The target was a bacterial BrnT family toxin.

Target sequence: MEIRFLYQGQHFIWNAEKAATNLLKHGISCQTACEIFFDPFVRLTEADDSGEKRAAALGLAEDWSLLFVVHLLREEDSIRIISARQATSHERKAYEEGE

Starting nanobody, numbered sequentially along the chain: EVQLVESGGGLVQPGGSLRLSCAASGFTISSNVMSWVRQAPGKGLEWIGRINVFAITYYNPSLKSLVTISRDNSKNTLYLQMNSLRAEDTATYYCARAHRGRKPGSRGGDIEYDYWGQGTTVTVSS

In silico complex, binder last:
Amino acid sequence: MEIRFLYQGQHFIWNAEKAATNLLKHGISCQTACEIFFDPFVRLTEADDSGEKRAAALGLAEDWSLLFVVHLLREEDSIRIISARQATSHERKAYEEGE
Amino acid sequence: EVQLVESGGGLVQPGGSLRLSCAASGFTISSNVMSWVRQAPGKGLEWIGRINVFAITYYNPSLKSLVTISRDNSKNTLYLQMNSLRAEDTATYYCARAHRGRKPGSRGGDIEYDYWGQGTTVTVSS
């Protein structure tokens, strides 16, 4: 089932079943994942080998968690959330040093 | 070499509109946080707004209804659209590349500028 979510004027979409699995595995809701795109210094980085138009965002949620969010940019100005997890210590170091 | 060049300033009548441009070279605008900042004669710097790598914008609340920041990635150019201009909007307008400050701090609030344009002057006068 597709979920459509409007957050601060930006449209987000995700699969409800995959979002539930992600929440059980990583403790991160897709609603929380959306927050990182509003971090002024959110970083666009490469996702794991997906073979698709997938990318990763590394940024701060409102609770100051640093999250790694795999997503697709859609031409209709929607962002599809694929998965979300806490950043690794390496990723946090890169983010904090402005890499 | 990083360069930022503003253009599009000039004399406009009160109530008018103007679009400023900021052409970037030496880096990719869409991969960076960009800001517009202005300075009225004899005054300090006033932040107008910023655009992040996902094209999400954030504005000075006092200017939010009057300005729009956008970019054209194919031209590597940042824009500032200004509407309903008033004499108090007379200023030099700068674009700047922003980055997160290195101080421990608040979520996304610690902003520093490493490159500035030369500015373009807007005069709003009858």

All structures and outcomes below were predicted computationally, and none was confirmed by experiment.

Trial 1 introduced N52K/I111R into the starting nanobody, the first template. N52, in CDR2, had hydrogen-bonded to the backbone of target F37 and D39 and rested against P40, while I111, in CDR3, had packed against target F41. The modelled interaction got much weaker. The variant could not be placed reliably on the target, so its contacts were unknown. Lysine probably could not reproduce the backbone bonds of the short asparagine amide, and both mutations brought charge to a largely nonpolar surface.

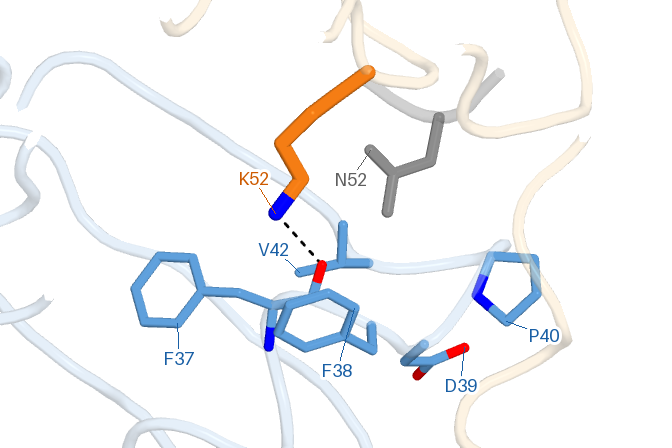
N52K is shown with target F37, D39 and P40, with the old side chain in gray, the new one in orange and target residues in blue. Throughout, dashed lines are the polar contacts of just the one model drawn; a bond that most other predictions lack is treated as absent in the text.

Trial 2 made A98G/G105K in CDR3, where A98 had only grazed target F41 and G105 had only grazed target W64. Computed binding went up sharply, and this design became the template. Neither new residue kept a consistent contact, but binder P104 now packed against target W64. Moving a glycine changes where a loop can bend, so the gain may have come from repositioning CDR3, although the effects of the two mutations could not be separated.

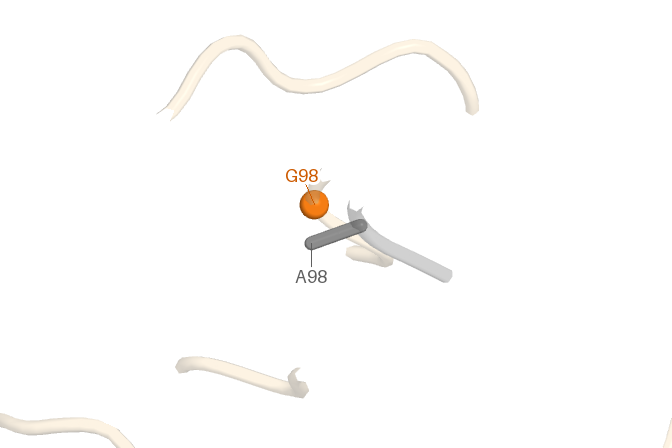
A98G is shown, with no target residue near enough to be drawn.

Trial 3 tested I56F/I111V. In the template, I56 of CDR2 lay against target F37 and F38, and I111 against target P40 and F41. The variant was predicted to bind worse and was set aside. F56 kept its aromatic neighbours and also reached target Q10, while V111 retained the partners of isoleucine. The contacts therefore did not explain the loss, though a rigid ring or a shorter branch may have fitted the same surfaces less closely.

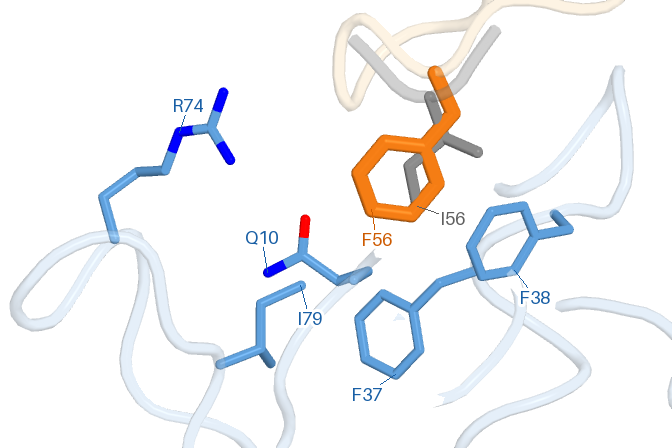
I56F is shown beside target Q10, F37 and F38.

In trial 4, R100Y/P104Y altered CDR3. R100 had packed against target F41 and E96 and hydrogen-bonded to the E96 backbone, and P104 had rested on target W64. Computed binding went down. Y100 contacted target F41 and Y95 without the hydrogen bond, and Y104 found no lasting partner. Binder F54 gained a contact with target L73, which apparently did not make up for the lost backbone bond and the lost packing of proline against tryptophan.

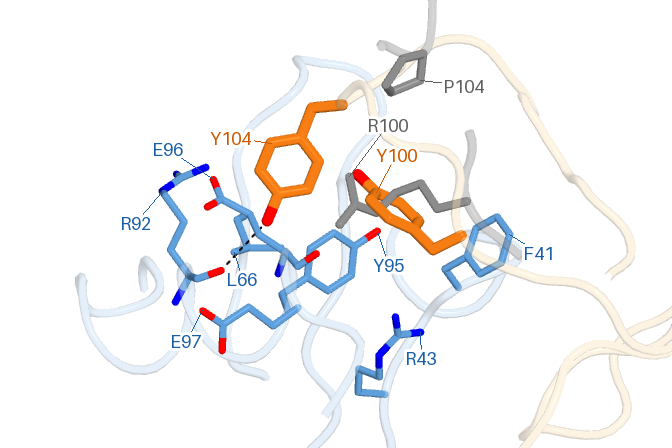
R100Y and P104Y are shown with target residues including F41, Y95 and E96.

Trial 5 combined V33F/V53F. V33, in CDR1, had sat against target P40 and F41, and V53, in CDR2, against target V42. This design was predicted to bind far worse, and no dependable arrangement of the complex emerged. Both valines faced the same short stretch of target loop, where there was probably too little room for a pair of phenyl rings.

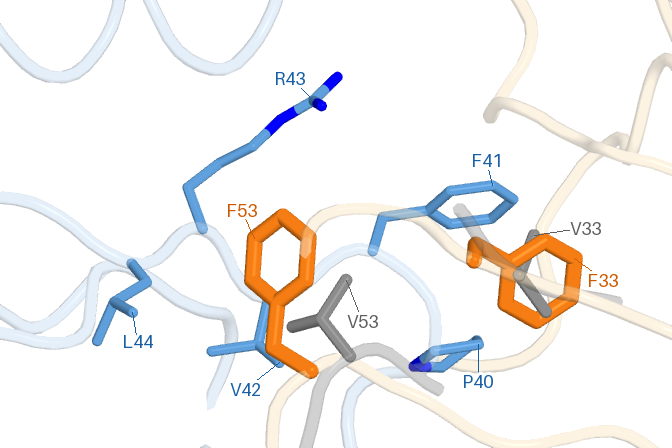
V53F and V33F are shown along target residues P40 to L44.

Trial 6 applied F54H/R100M. F54, in CDR2, had occupied a patch formed by target F37, V42, L44, A57 and H71, while R100 had engaged target F41 and E96. The modelled interaction became much weaker. H54 hydrogen-bonded to target H71 and touched F37 and I79, but left V42, L44 and A57. M100 packed against target F41, Y95 and E96 without bonding to the backbone. Poorer coverage of the hydrophobic patch, loss of the arginine's hydrogen bond, or both could have been responsible.

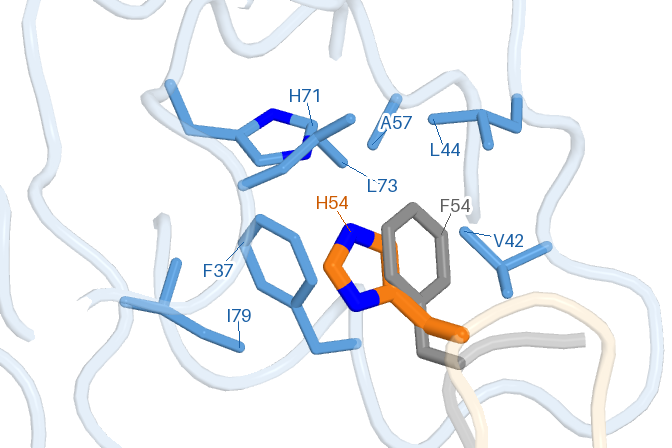
F54H is shown among target F37, V42, L44, H71 and I79.

Trial 7 changed the same positions with F54V/R100F, again replacing the ring on the patch around target F37 and the arginine bonded to target E96. Computed binding fell. V54 kept target F37, V42 and L44 but did not reach A57 or H71, and F100 touched target F41, R43 and G98. A phenylalanine side chain cannot donate the hydrogen bond that arginine had made, which offered one explanation, but this trial alone could not exclude a cost from the smaller residue at 54.

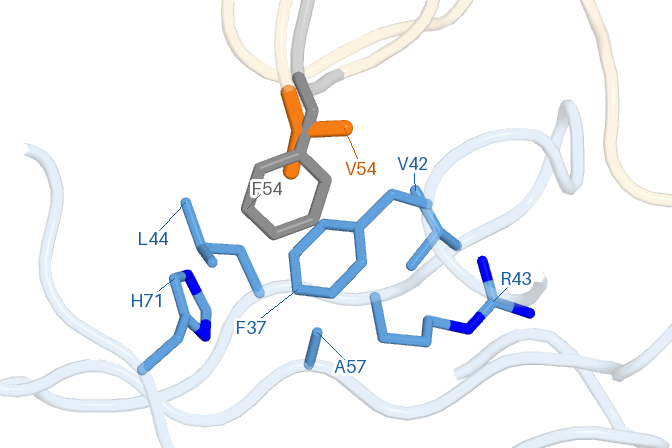
F54V is shown with target F37, V42, L44, A57 and H71.

Trial 8 examined I56L/G108L. I56 had contacted target F37 and F38, whereas G108, in CDR3, had no regular partner. The result was a weaker modelled interaction. L56 met the same phenylalanines, and L108 only brushed target F38 and P40. The contacts gave no clear cause, though the branching of isoleucine or the flexibility of glycine may have mattered.

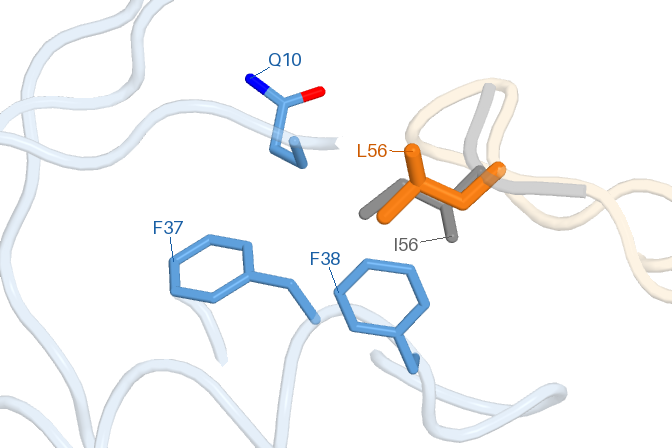
I56L is shown next to target Q10, F37 and F38.

Trial 9 introduced F54V/S106A. F54 had covered the patch spanning target F37, V42, L44, A57 and H71, and S106, in CDR3, had lightly touched target W64. The variant was predicted to bind better and became the template. V54 packed against target F37, V42 and L44, while A106 remained at the fringe of W64. Binder R100 gained packing and a backbone hydrogen bond with target E99, and binder P104 lost its packing against W64. Since trial 7 had also carried F54V, the opposite outcomes pointed to a cost from R100F, a benefit from S106A, or both.

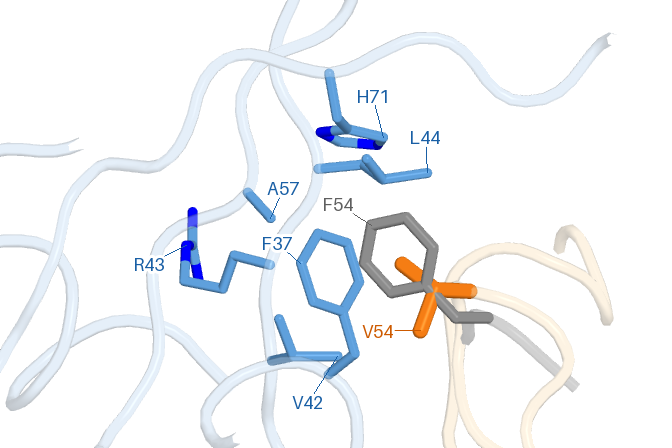
F54V is shown facing target F37, V42 and L44, with A57 and H71 nearby.

Trial 10 made I56W/H99D. I56 now lay against target Q10, F37 and F38, and H99, in CDR3, made marginal contact with target F41 and E99. Computed binding dropped steeply, and the position of the nanobody became too uncertain to assign contacts. Tryptophan may have been too bulky at 56, and aspartate at 99 may have been repelled by target E99.

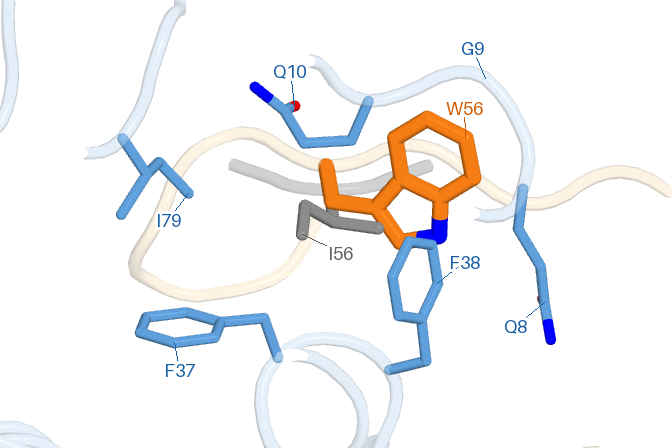
I56W is shown with target Q10, F37, F38 and I79.

In trial 11, the mutations were V53Y/R100W. V53 had rested on target L44, and R100 had packed against target F41, Y95 and E99, with backbone hydrogen bonds involving Y95 and E99. The design was predicted to bind much worse. It yielded no trustworthy model of the complex. As with earlier aromatic replacements at these positions, crowding at 53 and loss of the arginine's polar contacts were plausible causes.

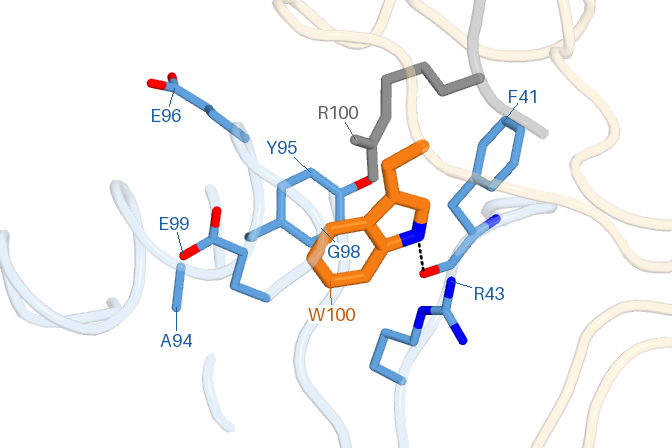
R100W is shown near target F41, Y95, E96 and E99.

Trial 12 tested V33L/V53A, where V33 had touched target F41 and V53 target L44. The modelled interaction got stronger, and both mutations were carried into the template. L33 reached target P40 as well as F41, A53 sat against target V42, and binder R100 gained a hydrogen bond to target Y95. A modestly longer side chain at 33 together with a smaller one at 53 probably matched the contour of the target loop better, in contrast to the phenylalanines of trial 5.

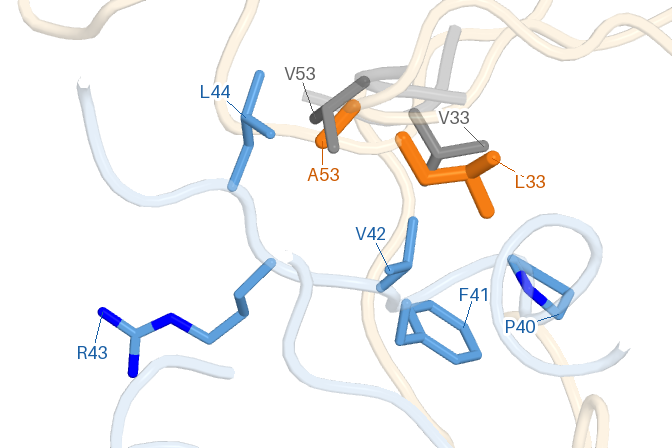
V33L and V53A are shown with target P40, F41, V42 and L44.

Trial 13 placed R107G/G108E in CDR3. R107 had hydrogen-bonded to the backbone of target E35 and extended across L60, A61, E62 and W64, while G108 had skimmed target P40 and F41. Computed binding was essentially unchanged, and the template was retained. Neither new residue held a persistent contact, but binder K105 now packed against target W64. The lysine may have compensated in part, or R107 may have contributed less than its broad footprint suggested.

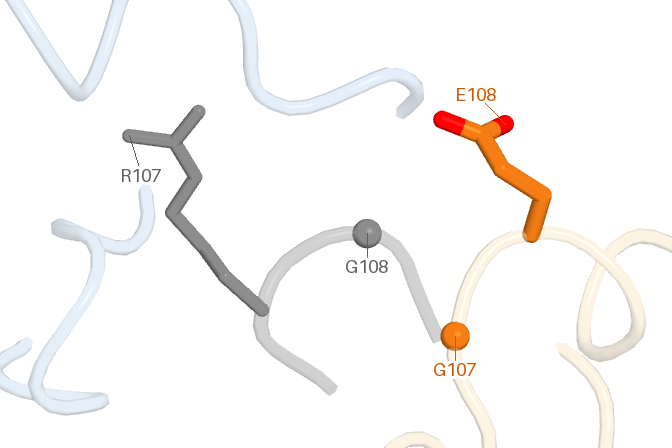
R107G and G108E are shown with the old binder overlaid on the new pose and no target residue close enough to draw.

Trial 14 combined L33F/R107F. L33 had packed against target P40 and F41, and R107 had linked the target E35 backbone with the surface around W64. The modelled interaction weakened greatly. F33 retained P40 and F41, whereas F107 kept only target L60 and W64. Because the arginine had been dispensable in trial 13, its lost contacts seemed an insufficient explanation. Crowding by phenylalanine at 33, also present in trial 5, was a likelier cause, though it was never tested alone.

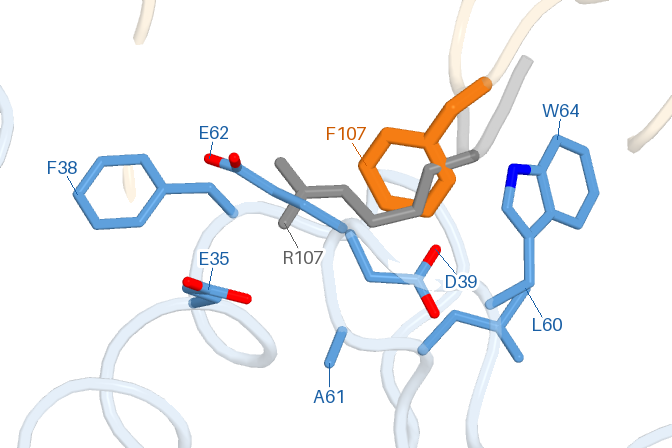
R107F is shown with target E35, L60, A61, E62 and W64.

Trial 15 introduced R107Y/G108N, replacing the arginine that spanned target E35 and W64 and the glycine at the edge of target P40 and F41. The variant was predicted to bind about as well as the template, which stayed in place. Y107 covered target L60, A61, E62 and W64 and added D39, but lacked the E35 hydrogen bond. N108 packed against target P40. The added packing may have balanced the lost bond, or these contacts may have counted for little.

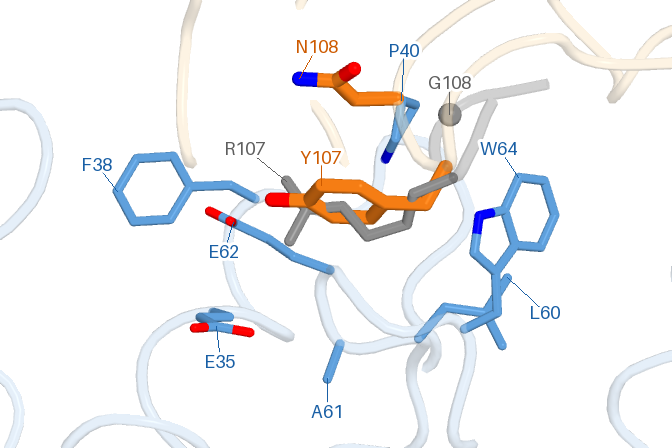
R107Y and G108N are shown with target E35, P40, L60 and W64.

Trial 16 applied V54W/R107L. V54 had contacted target F37, V42 and L44, and R107 had engaged the target E35 backbone and the W64 surface. Computed binding went down by a wide margin. W54 reached target H71, L73 and I79 and hydrogen-bonded to H71, but lost V42. L107 had no stable partner, and binder I111 lost its packing against target P40. The large indole may have shifted the nanobody away from the central target loop, although a cost from L107 could not be excluded.

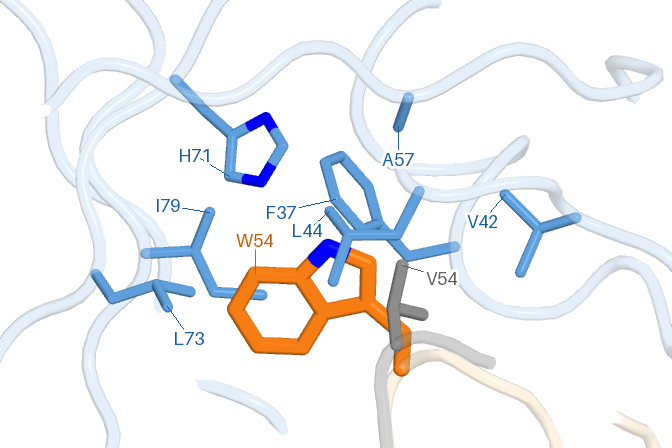
V54W is shown among target F37, V42, L44, H71, L73 and I79.

The best design overall came from trial 12 and carried V33L/V53A/F54V/A98G/G105K/S106A. It was predicted to bind far better than the starting nanobody, and its interface was modelled with confidence.

Final sequence: EVQLVESGGGLVQPGGSLRLSCAASGFTISSNLMSWVRQAPGKGLEWIGRINAVAITYYNPSLKSLVTISRDNSKNTLYLQMNSLRAEDTATYYCARGHRGRKPKARGGDIEYDYWGQGTTVTVSS

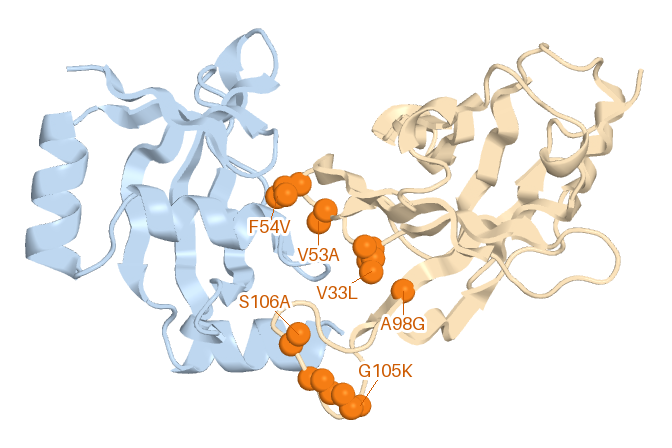
The final complex is shown with the target in pale blue, the binder in pale orange and side chains that differ from the start as orange spheres.

Overall, the predictions favored a close fit around target F37 to L44, built mainly from small or medium aliphatic side chains. Binder L33 and I111 covered target P40 and F41, A53 met V42, V54 covered F37, V42 and L44, and I56 lay against Q10, F37 and F38. Every improved design also kept binder N52, which bonded to the target backbone, and R100, which combined packing against target F41 with hydrogen bonding near the target's C terminus. In CDR3, the predictions favored G98 together with K105, probably for loop shape. Binder P104 and R107 contacted target W64 in the final design, but 107 also tolerated glycine or tyrosine alongside a change at 108.

Because all mutations were made in pairs, the preferences of single positions remained inferences. Within that limit, the predictions disfavored aromatic residues at binder positions 33, 53 and 56, histidine or tryptophan at 54, added positive charge at 52 and 111, and hydrophobic or aromatic replacements for R100. They favored compact side chains that followed the target loop over larger ones that reached more of the target.